Target, a DUF302 domain-containing protein from Magnetococcales: MSDTHSTYALVQPVAGEFSQVVELVRQALAAQGFGILTEIDVSTTLKKKLGVDHPRTLILGACNPPLAHKALVAAPDISVLLPCNVVVREGEGGVEVAAIAPMTMATMISDKAVDEVATEADRRIRAALATLPSRG

Starting minibinder: SKKDEKFKKQTIMDMIARLLVMVEDVDPDKDDEYIEKIKEAMKIPDLKEKGKALYEIFKEFADEYKDQYPDYIAQEEAFFKLALKILQ

Here is the predicted structure of the unmutated complex.
């Protein structure tokens, strides 16, 4: 189970119907202080623009304002890496949630304050994902 | 591995969706032009080369609009650079 985790993504199977899981993710992120700044409906966009069928997929750009402020003060160029992306998608076995590992930000900008923000964002994203109902 | 290939294919589709959304948000008159560029890139079978082609399409659009939308373009460029790392 834990072996599905990669260095760039936290991937977790989640019980529930796609739309229900999206709402659970929004609420879990909000409980950790993340609002949603951006949404990209991948599957709807691909169908509308290219006529391509793709499993339902929604990218949520999550931002925690205190963490974002700390990062921007310390390393103004960090704005290119915000917000943190959390993806809800249908897979072969049901719905899964995938978040880009916040520590990936630290690999692109070498700065101690960025490392601290990435560590705290990682902790909060993992805490949010831990509240989601397990599928297996 | 199969997990890596699945993640890379999803990364490609995310790049495509982001490109399509950015063009529509910034300059919808260019939608048809960029749809055709993206369709040509989609024909490339190698995921690494497909990703490079999509990045070049992004850069073409970004170079025109980075003065007007510096934060949006910078945010998307960071995503595309990360995506290229994933596709290596």
């Amino acid at each position: 189970m834990s072996d599905t985790h990669s260095t760039y993504a936290l991937v977790q199977p989640v019980a529930g119907e796609f739309s229900q899981v999206v709402e659970l993710v929004r609420q879990a992120l909000a409980a950790q202080g993340f609002g949603i700044l951006t949404e990209i409906d991948v599957s709807t966009t691909l169908k509308k623009k290219l006529g391509v069928d793709h499993p339902r997929t929604l990218i949520l750009g999550a931002c925690n304002p205190p963490l974002a402020h700390k990062a921007l003060v310390a390393a103004p160029d960090i704005s290119v890496l915000l917000p943190c992306n959390v993806v809800v998608r249908e897979g072969e076995g049901g719905v899964e949630v995938a978040a880009i590992a916040p520590m990936t930000m630290a690999t692109m900008i070498s700065d101690k304050a960025v490392d601290e923000v990435a560590t705290e964002a990682d902790r909060r994203i993992r805490a949010a994902l831990a509240t989601l109902p397990s599928r297996g | 591995s199969k997990k890596d290939e699945k993640f890379k294919k999803q990364t490609i589709m995310d790049m495509i969706a982001r490109l399509l959304v950015m063009v529509e948000d910034v300059d919808p008159d260019k939608d048809d032009e960029y749809i055709e560029k993206i369709k040509e890139a989609m024909k490339i079978p190698d995921l690494k080369e497909k990703g490079k082609a999509l990045y070049e399409i992004f850069k073409e659009f970004a170079d025109e609009y980075k003065d007007q939308y510096p934060d949006y373009i910078a945010q998307e460029e960071a995503f595309f650079k990360l995506a290229l790392k994933i596709l290596q």

All structures and binding outcomes described here were predicted by computation, and none was measured.

## Mutant 1

In the model, p.Lys3Leu + p.Val21Asn + p.Ala74Lys appeared to leave the binder far worse at binding than the starting design, which remained the baseline. Binder Lys3, in a loop, had grazed target Asp3, and Val21 in helix 1 had grazed target Ile40 and Thr45, while Ala74 in helix 4 had rested on target Val80. The mutant could not be placed reliably. A polar amide beside Ile40 may have been costly, but the mutations were not separated.

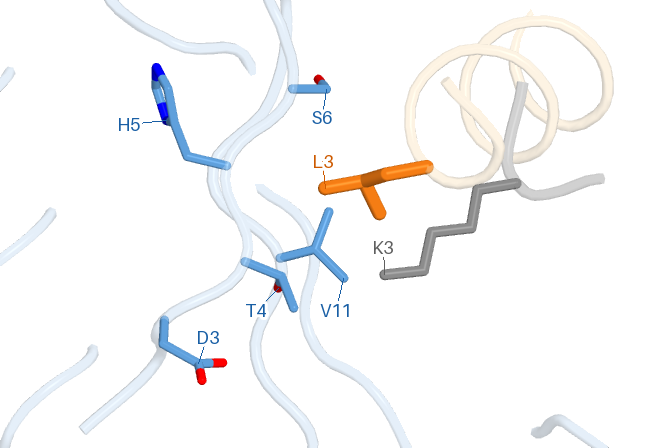
Binder p.Lys3Leu near target Asp3, His5 and Ser6, with the old side chain gray, the new one orange and target residues blue. These views use one predicted model apiece and draw its polar contacts as dashes; the text counts only contacts that most of the models share.

## Mutant 2

Relative to the baseline, p.Ile86Met made the predicted interaction neither stronger nor weaker. Binder Ile86 in helix 4 had lain against target Tyr8. Methionine preserved that contact and reached target Ile100, while binder Val21 settled onto target Ile40. The flexible hydrophobic chain seemed to fit without offering a clear advantage, and it was not adopted here.

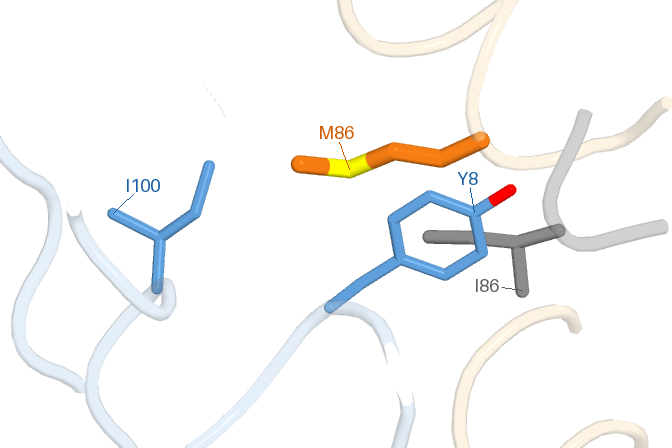
Binder p.Ile86Met with target Tyr8 and Ile100.

## Mutant 3

With p.Ile86Leu, binding was expected to decrease relative to the baseline. Isoleucine had contacted target Tyr8, whereas the leucine mutant gave no dependable complex and was discarded. Because these side chains share a size but branch differently, the result suggested that shape mattered here as well as hydrophobicity.

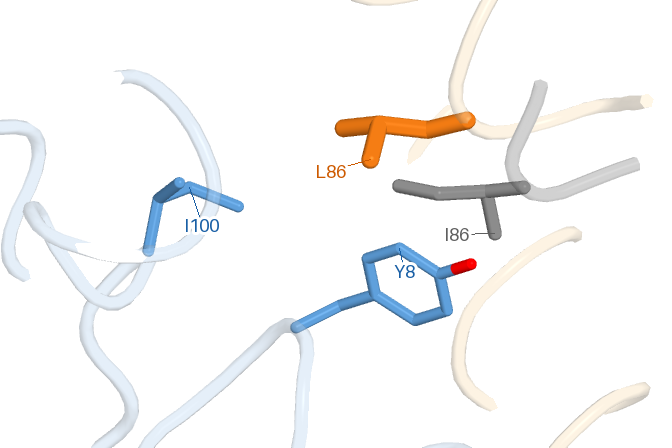
Binder p.Ile86Leu with target Tyr8 and Ile100.

## Mutant 4

Once p.Phe7Val was made, the binder was predicted to grip the target far more loosely than the baseline did. Binder Phe7 in helix 1 had covered target Ala9, and the mutant's bound position was uncertain. Valine probably lacked the reach to cover so small a residue, and its β-branching also suits helices poorly. Phe7 was retained.

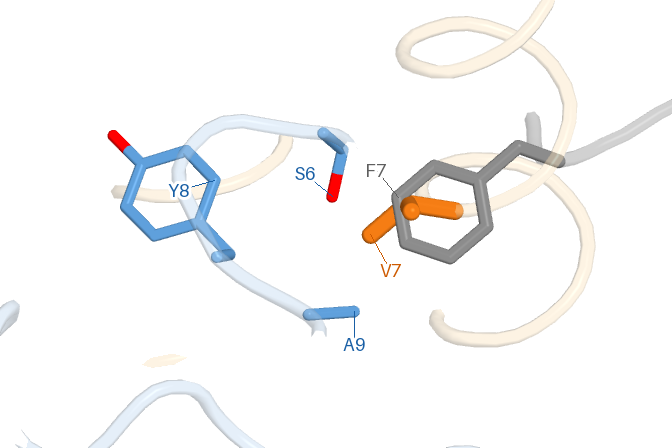
Binder p.Phe7Val beside target Ser6, Tyr8 and Ala9.

## Mutant 5

In the prediction, p.Val21Phe rendered the binder much less sticky toward the target. Binder Val21 had only brushed target Ile40 and Thr45, and no convincing arrangement emerged with phenylalanine. The light contact apparently did not signal enough room for an aromatic ring, and the baseline was unchanged.

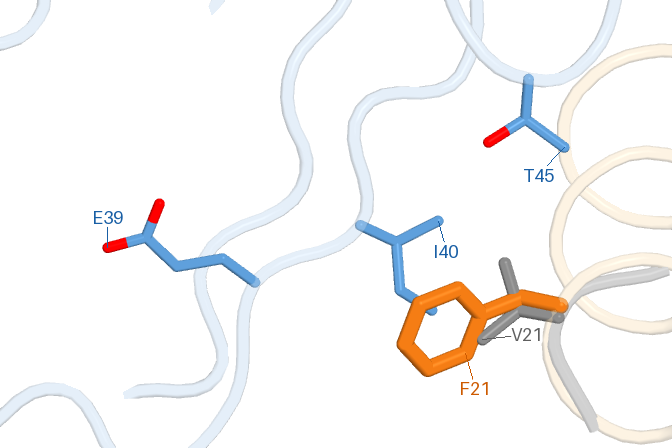
Binder p.Val21Phe near target Glu39, Ile40 and Thr45.

## Mutant 6

As modelled, p.Lys6Trp appeared to leave the binder no better or worse at binding. Binder Lys6 in helix 1 had formed a salt bridge with target Glu96. Tryptophan instead leaned on target Val11 and Arg89, and binder Ile35 gained contact with target Leu50. The added packing may have offset the lost charge pair. Lysine stayed in the baseline.

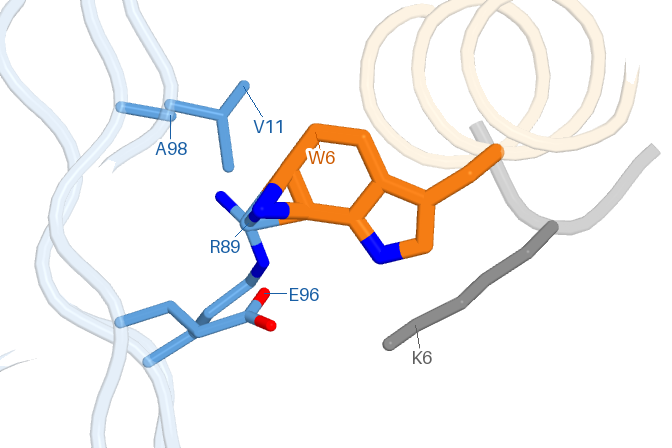
Binder p.Lys6Trp among target Val11, Arg89, Glu96 and Ala98.

## Mutant 7

Compared with the baseline, p.Ala74Lys + p.Gln75Met + p.Ile86Met made the computed interaction stronger, and this helix 4 mutant became the new baseline. Binder Lys74 kept alanine's contact with target Val80, and Met86 kept isoleucine's with target Tyr8. Binder Met75 lay against target Pro83, as glutamine had, and also reached target Thr38.

A nonpolar chain plausibly suited the proline ring and threonine methyl group better than an amide did. However, only p.Ile86Met had been examined alone, without apparent effect, so the gain could not be assigned to any one mutation.

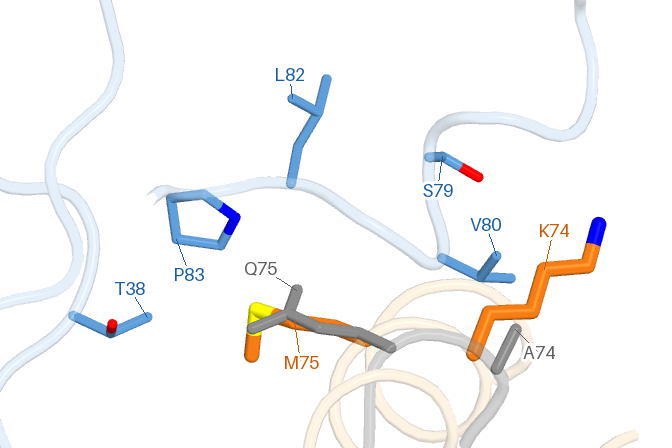
Binder p.Ala74Lys + p.Gln75Met with target Thr38, Val80 and Pro83.

## Mutant 8

With p.Asp4Ile, binding was expected to stay level with the new baseline. Neither aspartate nor isoleucine at this site, early in binder helix 1, engaged the target consistently, which probably explained why losing the charge mattered little. The mutation was not carried forward.

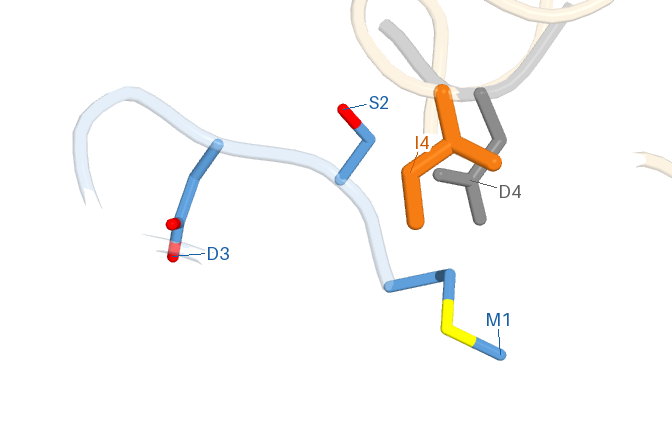
Binder p.Asp4Ile with target Met1, Ser2 and Asp3.

## Mutant 9

After p.Ala78Gly, the binder was predicted to hold the target more tightly, and this mutant became the baseline. Binder Ala78 in helix 4 had pressed against target Val80 and Leu81, whereas glycine only skimmed Val80. Elsewhere, binder Lys3 gained contact with target His5, and binder Lys85 with target Met108. Although glycine usually destabilizes helices, removing the methyl group may have let the binder settle differently against this target loop.

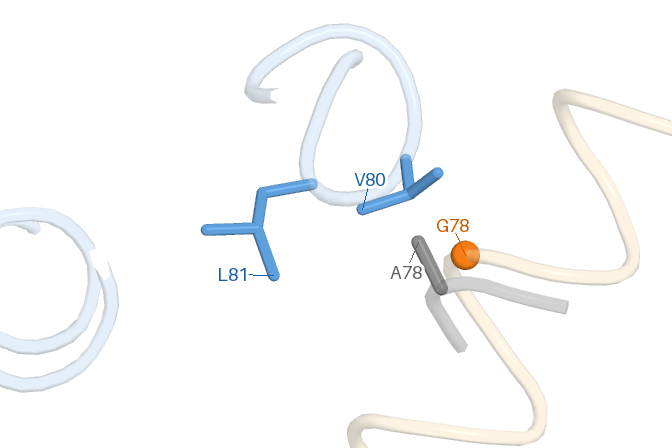
Binder p.Ala78Gly beside target Val80 and Leu81.

## Mutant 10

In the computation, p.Ile38Tyr rendered the binder far less apt to stick to the target. Binder Ile38 in helix 2 had made only glancing contact with target Leu50, and the mutant yielded no trustworthy complex. The bulky phenol may have disturbed the binder's own packing, though the contacts did not establish a cause. Ile38 was kept.

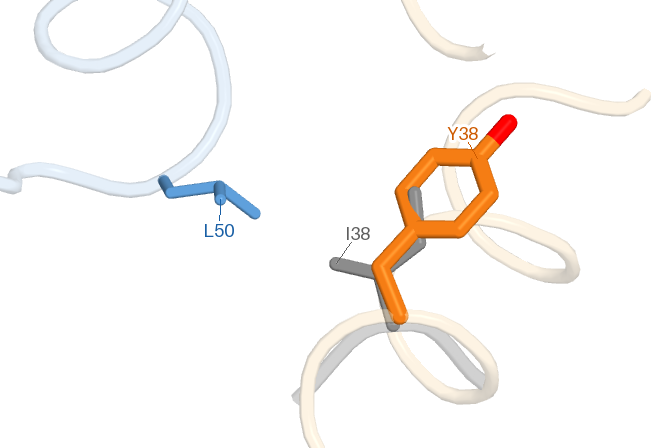
Binder p.Ile38Tyr near target Leu50.

## Mutant 11

In the model, p.Met86Trp appeared to leave the binder much worse at binding. Binder Met86 by now touched both target Tyr8 and Ile100. Tryptophan did the same, and binder Arg18 even gained a hydrogen bond to target Asn85, so the contacts did not explain the loss. The rigid indole may have fitted less comfortably than methionine, which was retained.

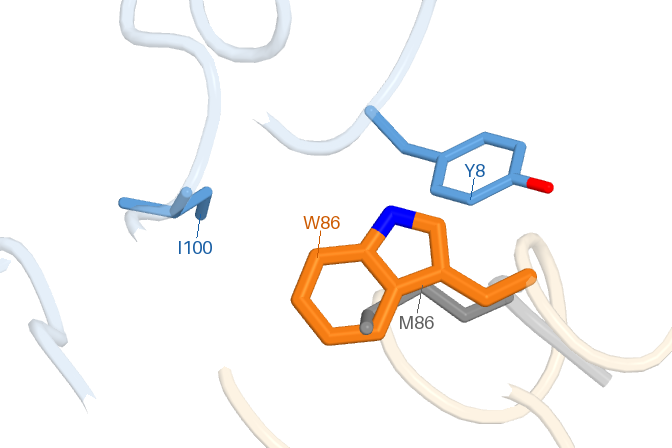
Binder p.Met86Trp with target Tyr8 and Ile100.

## Mutant 12

Relative to the baseline, p.Lys6His + p.Met75Phe + p.Gly78Leu made the predicted interaction far weaker and was set aside. Binder His6 scarcely reached target Glu96, lysine's salt-bridge partner. Binder Phe75 kept target Pro83 but exchanged Thr38 for Val80, and binder Leu78 lay on target Val80 and Leu81. Meanwhile, binder Val21 lost its packing against target Ile40 and Thr45. Added bulk on helix 4 may have tilted helix 1 away, although no single mutation could be blamed.

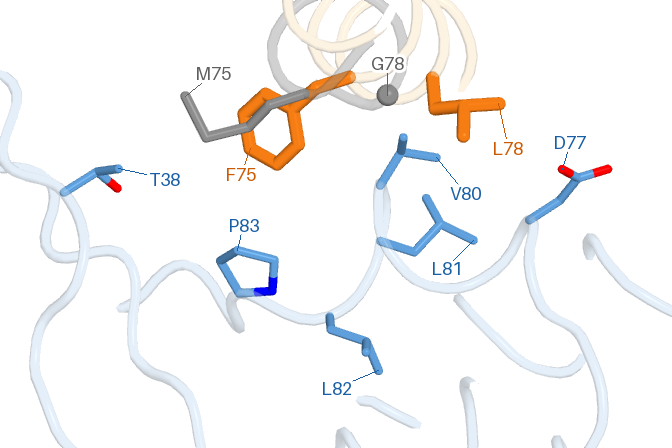
Binder p.Met75Phe + p.Gly78Leu with target Thr38, Val80, Leu81 and Pro83.

## Mutant 13

For p.Gly78Asn, binding was expected to remain level with the baseline. Asparagine traded glycine's faint contact with target Val80 for packing against target Leu82, while binder Lys85 lost target Met108. Glycine was kept, but tolerance of asparagine argued against a simple rule that smaller was better here.

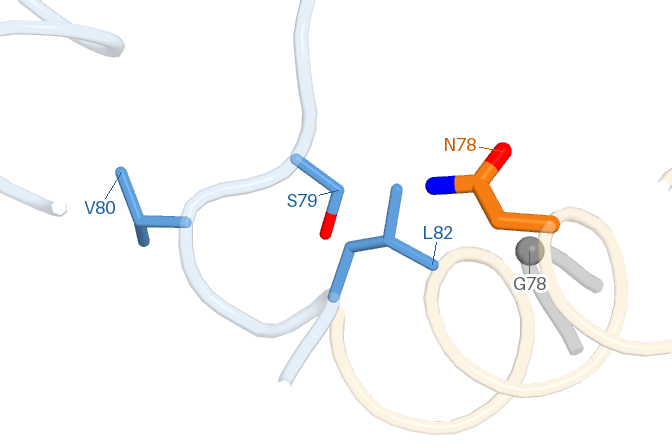
Binder p.Gly78Asn near target Ser79, Val80 and Leu82.

## Mutant 14

Once p.Ala17Tyr was introduced, the modelled grip on the target was far looser than the baseline's. Binder Ala17 in helix 1 had nestled against target Val42 and Thr45, and the mutant could not be positioned with confidence. A space that suited a methyl group probably could not accept a phenol ring, and alanine remained.

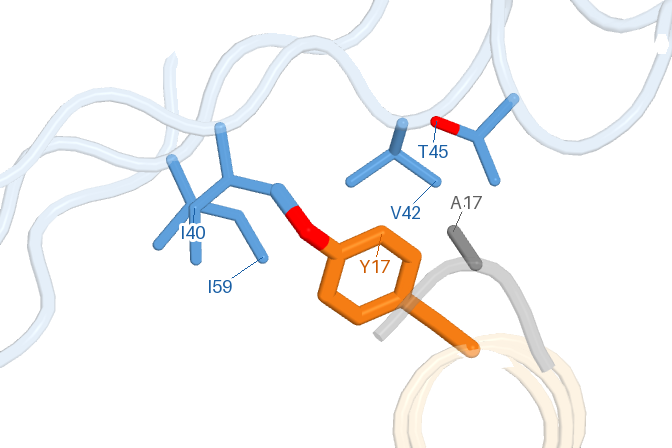
Binder p.Ala17Tyr among target Ile40, Val42, Thr45 and Ile59.

## Mutant 15

As predicted, binding fell with p.Leu82Phe, which rendered the modelled binder less sticky toward the target. Binder Leu82 in helix 4 had rested on target Ile100 and Thr104. Phenylalanine maintained these contacts and added target Leu81, but its flat ring may have matched the surface less well despite the wider reach. The baseline kept leucine.

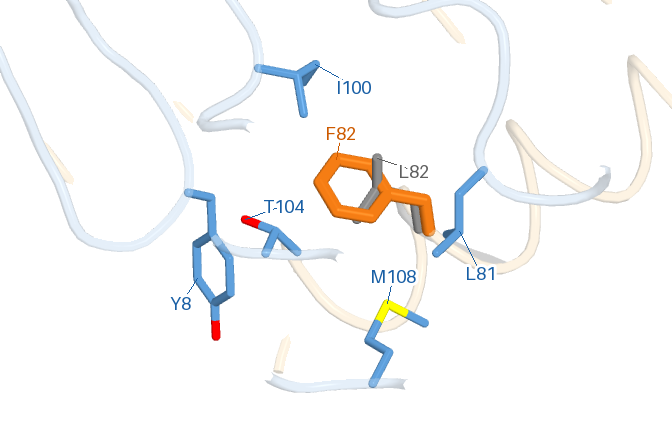
Binder p.Leu82Phe with target Leu81, Ile100 and Thr104.

## Mutant 16

In the model, p.Met13His appeared to leave the binder far poorer at binding. Binder Met13 in helix 1 had lain against target Leu46 and His54. Histidine touched both and added a hydrogen bond to His54. That bond presumably failed to repay the cost of burying a polar ring beside leucine, and methionine was retained.

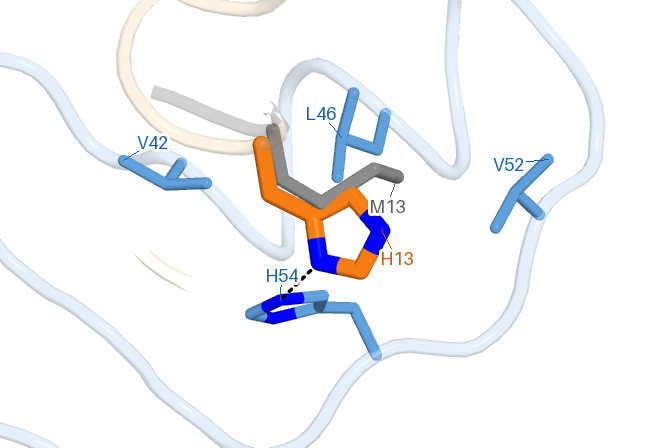
Binder p.Met13His among target Val42, Leu46, Val52 and His54.

## Mutant 17

Against the baseline, p.Asp14Thr + p.Arg18Gln + p.Met86Leu made the computed interaction much weaker and was not adopted. In binder helix 1, Thr14 still touched target Ile59 but lacked aspartate's salt bridge to target Arg89, and Gln18 kept arginine's contact with target Ile40. Binder Leu86, like methionine, met target Tyr8 and Ile100. The lost charge pair was a plausible contributor, but leucine at position 86 had already fared poorly in mutant 3, and the effects could not be disentangled.

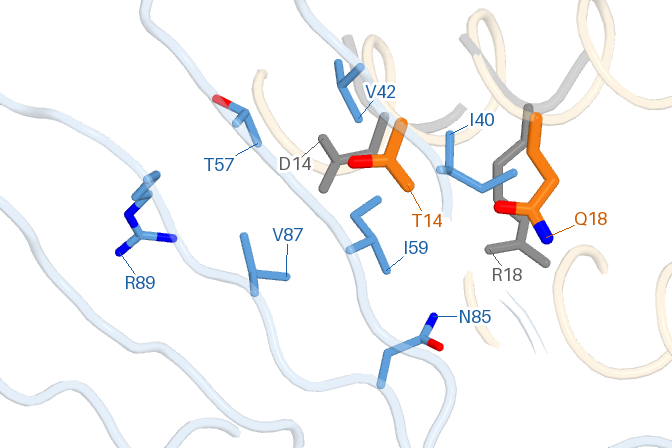
Binder p.Asp14Thr + p.Arg18Gln with target Ile40, Ile59, Asn85 and Arg89.

## Mutant 18

With p.Phe7Asn + p.Lys74Leu + p.Lys85Ser, binding was expected to fall far below the baseline, which therefore stood. Binder Phe7 had covered target Ser6 and Ala9, binder Lys74 had brushed target Ser79 and Val80, and binder Lys85 had lain along target Tyr8 and Met108. No reliable complex was obtained for the mutant. Loss of the Phe7 ring echoed mutant 4, although the other mutations may also have contributed.

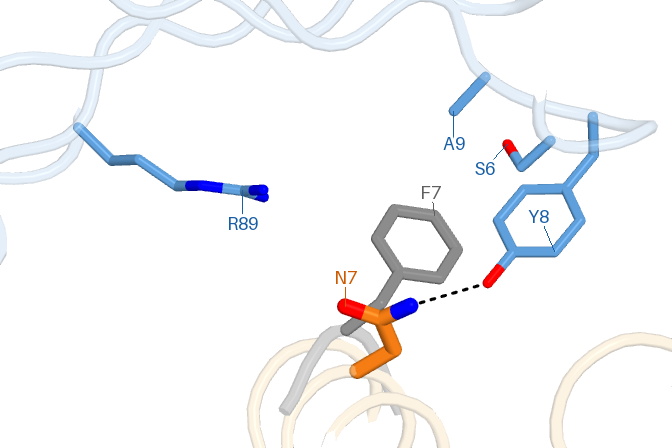
Binder p.Phe7Asn near target Ser6, Tyr8, Ala9 and Arg89.

## Mutant 19

Once p.Phe79Asn was made, the binder was predicted to grip the target far more tightly than the baseline did, and the mutation was kept. Binder Phe79 in helix 4 had made only marginal contact with target Val80 and Asn85. Asparagine formed a hydrogen bond to Asn85, and binder Arg18 regained its own bond to that residue. A compact amide probably complemented this polar site better than a large nonpolar ring. The Arg18 bond alone seemed an insufficient explanation, since it had also appeared in the starting design and in mutant 11.

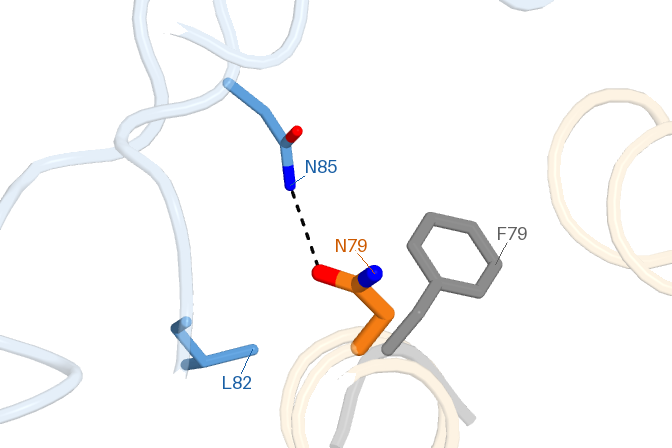
Binder p.Phe79Asn beside target Leu82 and Asn85.

## Final design and target preferences

The best design overall was mutant 19, which carried p.Ala74Lys + p.Gln75Met + p.Ala78Gly + p.Phe79Asn + p.Ile86Met, all in helix 4. It was predicted to bind far better than the starting design, and its interface was modelled with confidence.

Final sequence: SKKDEKFKKQTIMDMIARLLVMVEDVDPDKDDEYIEKIKEAMKIPDLKEKGKALYEIFKEFADEYKDQYPDYIKMEEGNFKLALKMLQ

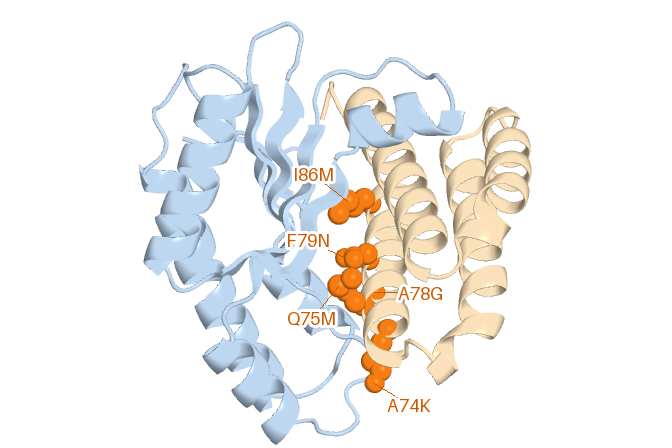
The whole final complex, with the target pale blue, the binder pale orange and side chains that differ from the start as orange spheres.

Binder helices 1 and 4 carried most of the interface. On helix 1, the predictions favored an aromatic Phe7 over target Ala9, a flexible nonpolar Met13 against target Leu46 and His54, a small Ala17 at target Val42, and a compact Val21 by target Ile40 and Thr45. Binder Asp14 and Arg18 supplied polar partners for target Arg89 and Asn85, although neither was mutated alone. Binder Leu20, Glu24, Asp31, Ile35, Lys39 and Met42 engaged the target stretch from Lys48 to Leu50 through packing and salt bridges, but were never varied.

On helix 4, the predictions favored a hydrogen-bonding Asn79 facing target Asn85, leucine at position 82 against target Ile100 and Thr104, and methionine or isoleucine at position 86 beside target Tyr8. Glycine or asparagine suited binder position 78, while Lys74 and Met75 were supported only as part of a combination. Positions 4 and 6, on helix 1, each tolerated a very different side chain.

The predictions disfavored larger aromatic residues at binder positions 17, 21, 38, 82 and 86, as well as leucine at 86, histidine at 13 and removal of the ring at 7. Additional contacts did not reliably improve modelled binding, which appeared to depend more on matching each site's shape and polarity.